Substitutions in a nanobody directed at the Pol polyprotein of transposon TNT 1-94

The starting design is a 124-residue nanobody modelled against a segment of the retrovirus-related Pol polyprotein from transposon TNT 1-94 of flowering plants.

Target: MKVKYQGNTRVKRAQLQALRKEFEILQMKHGESVSDYFARTLTFVNKLKANGEDKGNTGVVEKILRSMTPKFNYIVCSIEESKDTSTMTIDELQSNLLVHEQRMGPDSEEEQALKVSTG

Starting design: QVQLQESGGGLEQAGDSLRLSCAASGLTDNVLVDGWFRQAPGKEREFVAYISWRSGSTYYTNSVKGRFTISRDNAKNTVYLQMNSLKPEDTAVYYCARIVKVVSGGSISLEDYWGQGTQVTVSS

Backbone model:
Amino acid sequence: MKVKYQGNTRVKRAQLQALRKEFEILQMKHGESVSDYFARTLTFVNKLKANGEDKGNTGVVEKILRSMTPKFNYIVCSIEESKDTSTMTIDELQSNLLVHEQRMGPDSEEEQALKVSTG
Amino acid sequence: QVQLQESGGGLEQAGDSLRLSCAASGLTDNVLVDGWFRQAPGKEREFVAYISWRSGSTYYTNSVKGRFTISRDNAKNTVYLQMNSLKPEDTAVYYCARIVKVVSGGSISLEDYWGQGTQVTVSS
Repeated sequence: MKVKYQGNTRVKRAQLQALRKEFEILQMKHGESVSDYFARTLTFVNKLKANGEDKGNTGVVEKILRSMTPKFNYIVCSIEESKDTSTMTIDELQSNLLVHEQRMGPDSEEEQALKVSTG
Repeated sequence: QVQLQESGGGLEQAGDSLRLSCAASGLTDNVLVDGWFRQAPGKEREFVAYISWRSGSTYYTNSVKGRFTISRDNAKNTVYLQMNSLKPEDTAVYYCARIVKVVSGGSISLEDYWGQGTQVTVSS
């Protein structure tokens, strides 16, 4: 290993490359909620932007869609079939995914009955 | 007001075949995907298969690949799930589902519709 620090420029390049790598390998984890997945992803998007790399709305939307777990394949396919990924905002994407997640989760009529008792 | 109604569920023996039907009524404009899901007692509803409306592309969860086939009949507005080589672990309530795209004021909304479910029970 030949290189340590020649100055702040070399450290900043290494930091940006590490952020790029982390973003490229980022995937939704098994059992992770949509909200947590978006939070982790947007954290990296913001770090990249702070270091001069803006992925853009469409770039982030496409990254999120291609890196979701198979549990979400149905809604991901639907979004891709709509041909709207170039115009869909990150907020719209999150809203659509959250609605689908609620339909898929353990939220059952039994859970609904329990919630009524607490108000 | 899309309404989906499943039929064809029942009690089968392992190794048997069964065909589920999902009749859709109401608005069919901007249908994106039709699919089948299943839910065993105490478990999350899980994806089984989908068929895309425009391309006809299909996708199956691994546990049913090679055994189940999703198809559609546009003239009858009906989606089918042919289930071959049934196993006891296929026992569940099966739901059909449809996603429709709604665009209002430039905003995109995906509307989910679900049927009431049909019971499939497979004994060993």

Both chains are numbered sequentially, without an antibody numbering scheme. The nanobody lies against a mostly helical surface. Its CDR1 and CDR2 cover the target helix running from Tyr74 to Ser82, while CDR3 extends from that helix to target Asp84, Met88 and Asn96. Framework residues also take part, with binder Phe37 against target Tyr74 and Met104, and binder Trp114 against target Arg103.

All structures and binding effects described here are computed, and however reasonable they look, none has been measured. Each step alters the parent, meaning the best design up to that point.

Step 1. With S52L in CDR2 and D112L in CDR3, predicted affinity is higher. Binder Ser52 touches only target Glu81, whereas leucine also reaches Cys77. Binder Asp112 merely grazes the target, but Leu112 packs against target Arg103 and Met104 and forms a backbone hydrogen bond with Arg103. The pose shifts, and binder Tyr59 leaves target Asn73. Added nonpolar contact probably helps, although this step cannot apportion the gain. Both substitutions are carried forward.

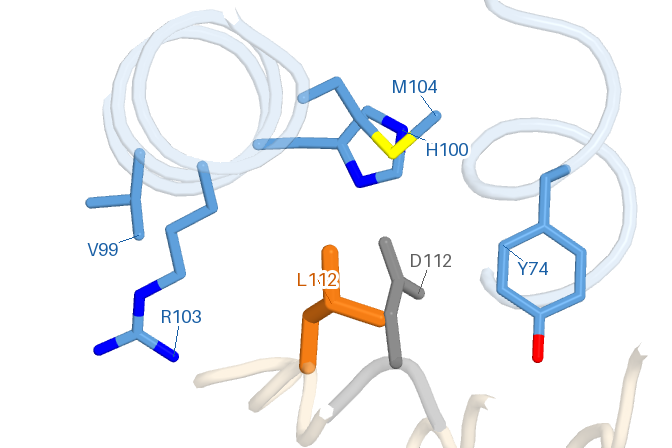
D112L beside target Tyr74, Arg103 and Met104, with the old side chain in gray, the new one in orange and target residues in blue. Only one of the repeated predictions is pictured each time, with dashes for its possible hydrogen bonds; the text goes by what most predictions agree on, which may be fewer bonds.

Step 2. The CDR3 substitution I108L is predicted to be neutral. Either isomer rests on target Asp84 and makes backbone hydrogen bonds with Glu92 and Asn96, and leucine adds a contact with Met88. The shared backbone bonds may matter more than side-chain branching. The parent is retained.

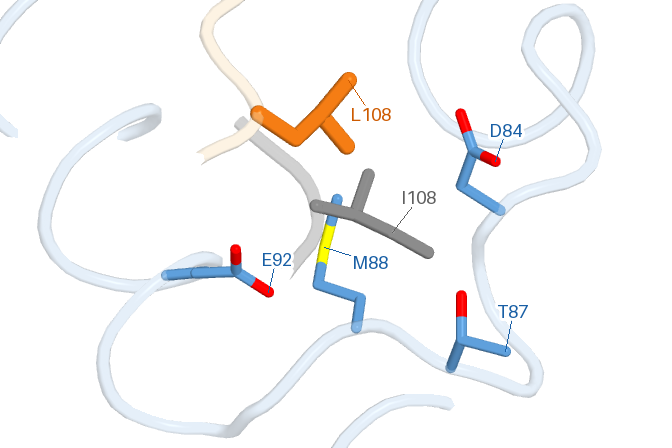
I108L with target Asp84, Met88 and Glu92.

Step 3. L52T in CDR2 leaves predicted affinity about the same. Threonine keeps the contact with target Glu81 but loses Cys77, and the backbone hydrogen bond from binder Gly35 to target Tyr74 disappears. Neither lost interaction appears essential here. Leu52 stays in the parent.

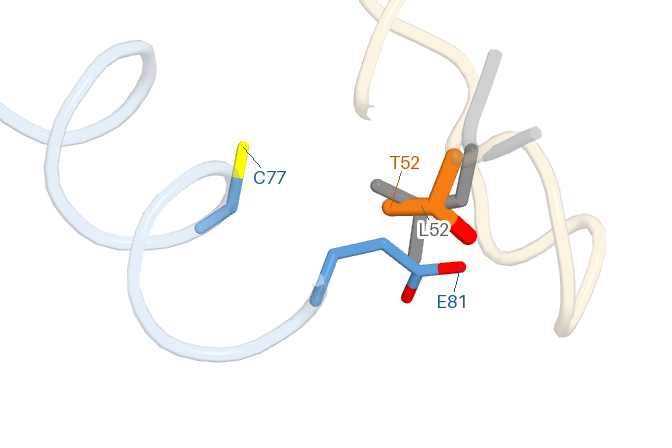
L52T with target Cys77 and Glu81.

Step 4. Predicted affinity is lower with I99P in CDR3. Binder Ile99 lies across target Tyr74, Ile75 and Ser78, of which proline reaches only Ser78. The pose shifts, taking binder Leu32 away from target Ser78 and Glu81. Proline covers less of this largely hydrophobic patch and also restricts the backbone, and either effect could explain the loss. The variant is dropped.

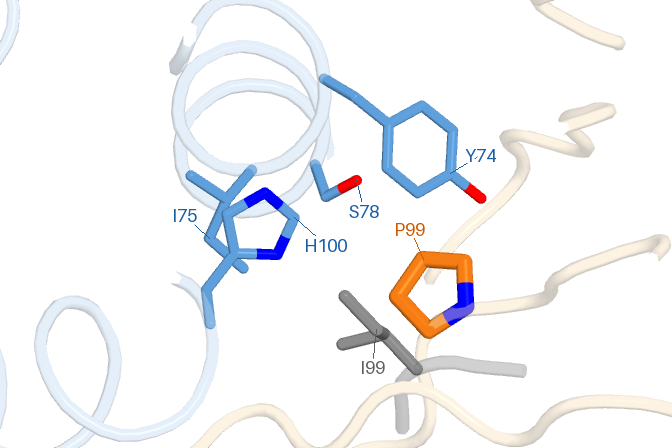
I99P with target Tyr74, Ile75 and Ser78.

Step 5. K101R in CDR3 is predicted to be beneficial. Lysine and arginine both pack against target Asp84 and form a salt bridge with it, so the contacts alone do not explain the difference. The flat guanidinium group of arginine may pair with the carboxylate in a better geometry. Arg101 joins the parent.

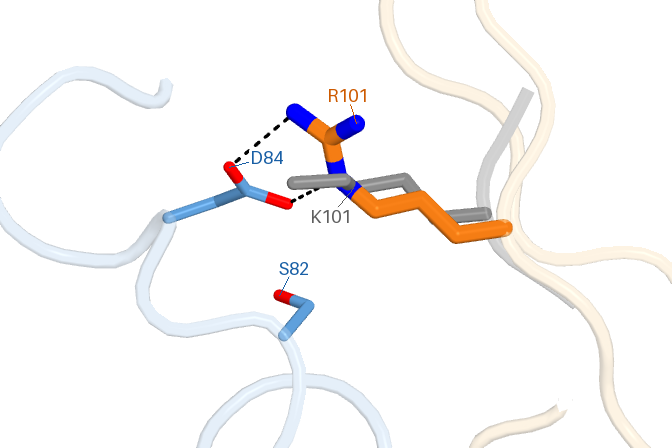
K101R with target Ser82 and Asp84.

Step 6. Predicted affinity is essentially unchanged by L110Y in CDR3. Like leucine, tyrosine contacts target Ile75 and Ile79 and makes a backbone hydrogen bond with Asn96. It gives up target Ser78, adds packing with Met88 and Asn96, and hydrogen-bonds to Asp84. Meanwhile binder Ile108 loses its bond to target Glu92, so gains and losses may cancel. The parent keeps Leu110.

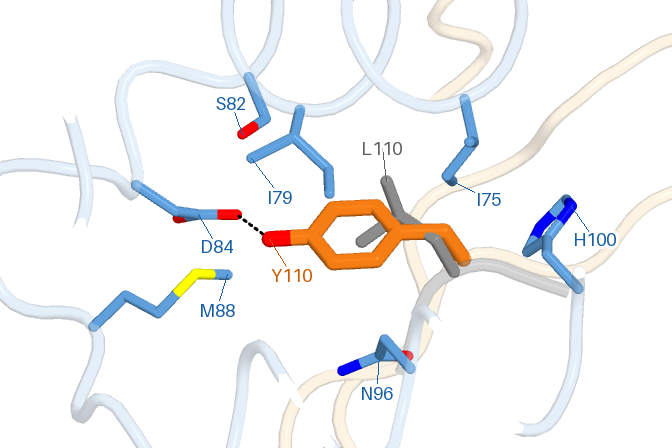
L110Y with target Ile75, Ile79, Asp84, Met88 and Asn96.

Step 7. The CDR3 pair A97I and L112H is predicted to be strongly deleterious. Binder Ile97 still touches target Tyr74 but lacks the backbone hydrogen bond that alanine makes there. Binder His112 lies against target Val99 and His100, abandoning leucine's contacts with Arg103 and Met104. The pose shifts, and binder Trp114 loses its hydrogen bond to the target Arg103 backbone. Crowding at position 97 or greater polarity at 112 could be responsible. Neither substitution is kept.

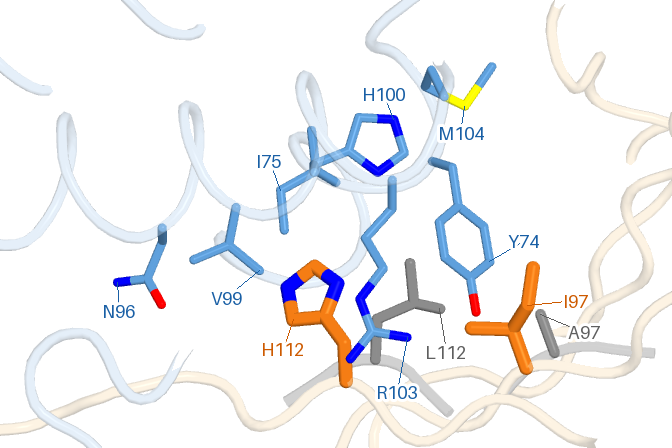
A97I and L112H with target Tyr74, Val99, His100, Arg103 and Met104.

Step 8. Combining I99W and R101Y in CDR3 gives much lower predicted affinity. The variant cannot be placed reliably on the target, so its contacts are unknown. Tryptophan may be too large for the space isoleucine fills against target Tyr74, Ile75 and Ser78, and tyrosine cannot replace arginine's salt bridge with target Asp84. The two effects cannot be separated, and the parent stands.

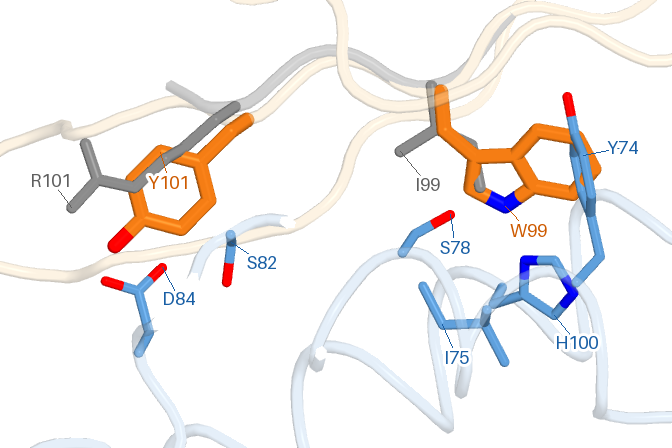
I99W and R101Y, laid onto the parent's pose, with target Tyr74, Ile75, Ser78 and Asp84.

Step 9. Y50S in CDR2 is predicted to be deleterious. The binder's tyrosine spans target Tyr74 and Cys77, whereas serine touches only Tyr74. Binder Phe47 gains a contact with target Tyr74, but this apparently does not make up for the surface the ring covered. Tyr50 is retained.

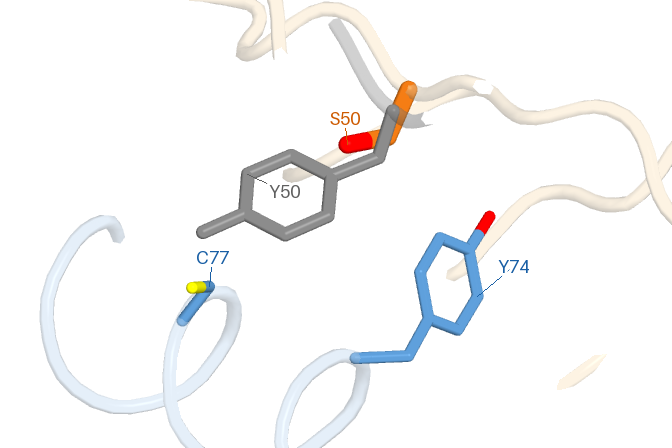
Y50S with target Tyr74 and Cys77.

Step 10. For L32F in CDR1, predicted affinity is far lower. Binder Leu32 sits against target Ser78, Glu81 and Ser82, while the phenylalanine variant has no dependable pose. A broad, rigid ring may fit poorly against this part of the helix, though there are no modelled contacts to confirm it. The variant is discarded.

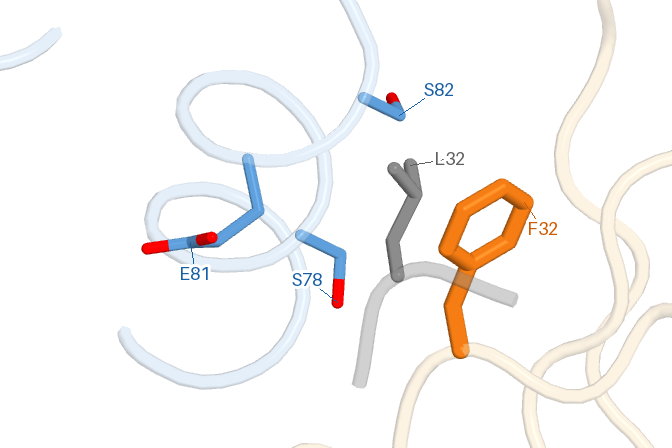
L32F with target Ser78, Glu81 and Ser82.

Step 11. Together, L52S in CDR2 and I99V in CDR3 are predicted to be highly deleterious. Binder Ser52 loses target Cys77, and binder Val99, one carbon shorter than isoleucine, loses target Ile75. Binder Gly35 and Ala97 each lose an interaction with target Tyr74, and binder Trp114 loses its bond to target Arg103. Because threonine at 52 also forgoes Cys77 without penalty, that contact alone is an unlikely explanation. Thinner packing at position 99 may contribute, but it is not isolated. The parent is unchanged.

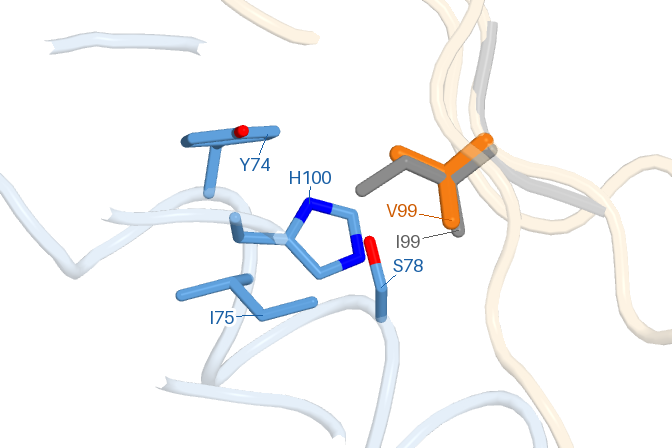
I99V with target Tyr74, Ile75 and Ser78.

Step 12. Predicted affinity is higher after E111I in CDR3. The binder's glutamate only brushes target Arg103, and isoleucine makes no persistent contact with the target. The contacts therefore do not account for the gain, which might arise from an effect on the loop's conformation. Ile111 is carried forward.

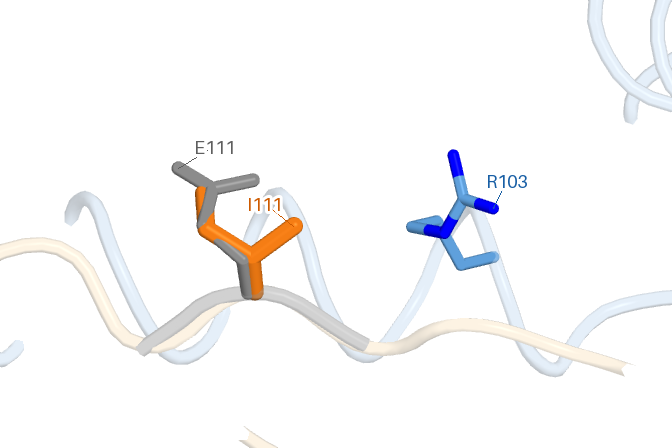
E111I with target Arg103.

Step 13. L52S in CDR2 with V103R in CDR3 gives much lower predicted affinity. Binder Ser52 again contacts target Glu81 without Cys77. Binder Val103 has no stable target contact, and its arginine replacement only skims target Asp84. Farther away, binder Leu112 loses target Met104, and binder Trp114 loses its hydrogen bond to target Arg103. Ser52 is common to this step and step 11, which makes it suspect, but it is never tested alone. Both substitutions are set aside.

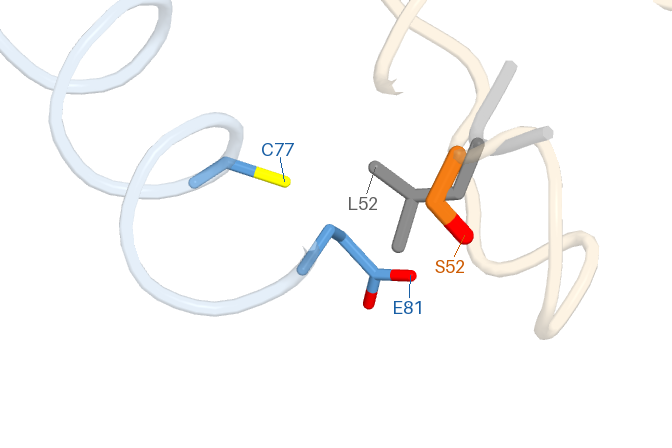
L52S with target Cys77 and Glu81.

Step 14. The adjacent CDR3 substitutions S109Y and L110Y are predicted to be beneficial. Binder residue 109 has only marginal contact with target Asn96, whether serine or tyrosine. Binder Tyr110 behaves as in step 6, packing against target Ile75, Ile79, Met88 and Asn96 and hydrogen-bonding to Asp84. This time binder Ile108 keeps its bond to target Glu92. Since L110Y alone is neutral in an earlier parent, the gain may depend on Tyr109 or on the neighboring Ile111. Both tyrosines enter the parent.

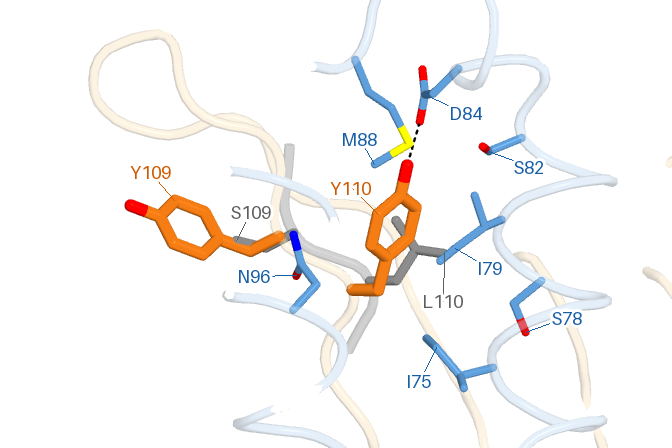
S109Y and L110Y with target Ile75, Ile79, Asp84, Met88 and Asn96.

Step 15. L112A in CDR3 is predicted to be severely deleterious. In the parent, leucine packs against target Tyr74, Arg103 and Met104 and makes a backbone hydrogen bond with Arg103. Alanine retains none of this and scarcely reaches target His100, while binder Trp114 again loses its bond to target Arg103. This single substitution suggests that a sizeable aliphatic side chain holds this end of the interface together. Leu112 is kept.

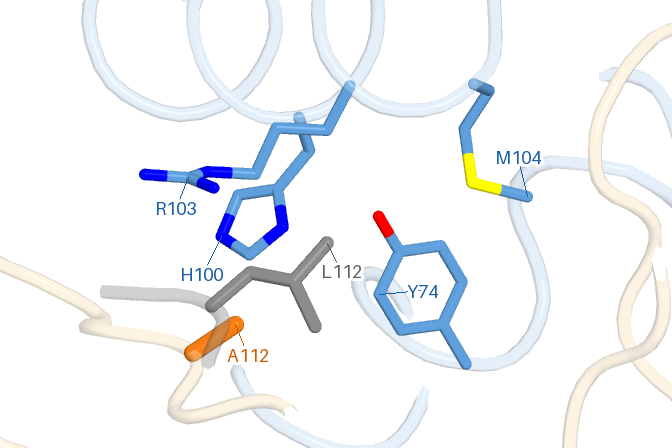
L112A with target Tyr74, His100, Arg103 and Met104.

Step 16. L32K in CDR1 has no appreciable effect on predicted affinity. Lysine contacts target Ser78 and Ser82 just as leucine does, presumably through its flexible hydrocarbon stem. Taken with step 10, this suggests that the site is more sensitive to shape than to charge. The parent is retained.

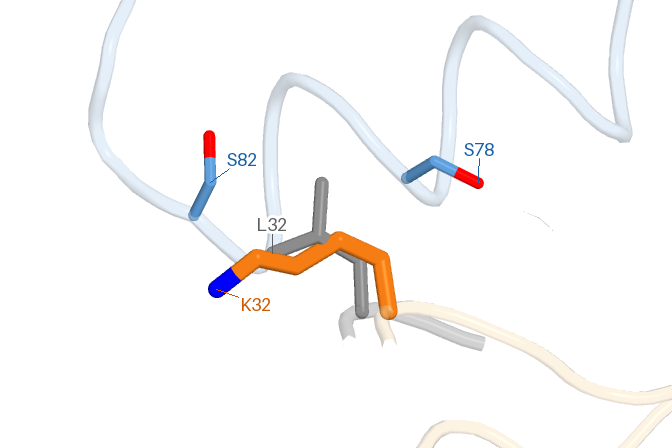
L32K with target Ser78 and Ser82.

The best design overall is the product of step 14, carrying S52L, K101R, S109Y, L110Y, E111I and D112L. Its predicted affinity is far higher than that of the starting design, and its interface is modelled with confidence.

Final design: QVQLQESGGGLEQAGDSLRLSCAASGLTDNVLVDGWFRQAPGKEREFVAYILWRSGSTYYTNSVKGRFTISRDNAKNTVYLQMNSLKPEDTAVYYCARIVRVVSGGSIYYILYWGQGTQVTVSS

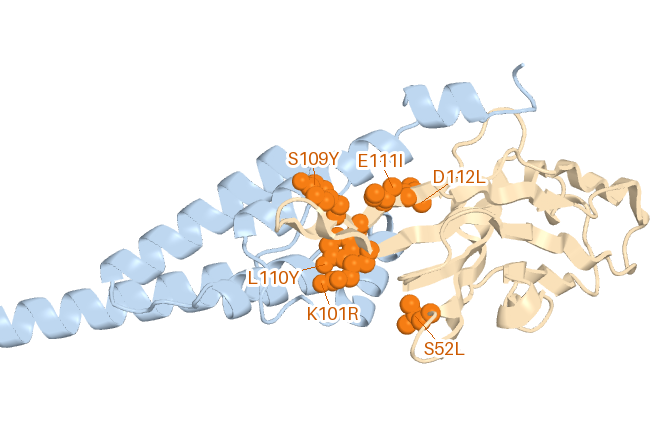
The whole final complex, with the target in pale blue, the binder in pale orange and side chains that differ from the start as orange spheres.

The predictions favor a binder that encloses target Tyr74 and covers the nonpolar surface around it. Binder Ile99 supplies an aliphatic group against target Tyr74, Ile75 and Ser78, and binder Tyr50 a ring across target Tyr74 and Cys77. Binder Leu112 links target Tyr74 to Arg103 and Met104, supported by the hydrogen bond from binder Trp114, whose loss accompanies several of the largest predicted declines. Target Asp84 is best met by arginine at binder position 101.

Elsewhere the predictions allow some latitude in the binder: leucine or lysine at 32, leucine or threonine at 52, and isoleucine or leucine at 108. They favor isoleucine over glutamate at 111 and the tyrosine pair at 109 and 110, for reasons the contacts leave unclear. They disfavor phenylalanine at 32, serine at 50, proline at 99 and alanine at 112. Serine at 52, valine or tryptophan at 99, isoleucine at 97, tyrosine at 101, arginine at 103 and histidine at 112 also warrant caution, although each is predicted to be deleterious only as part of a pair.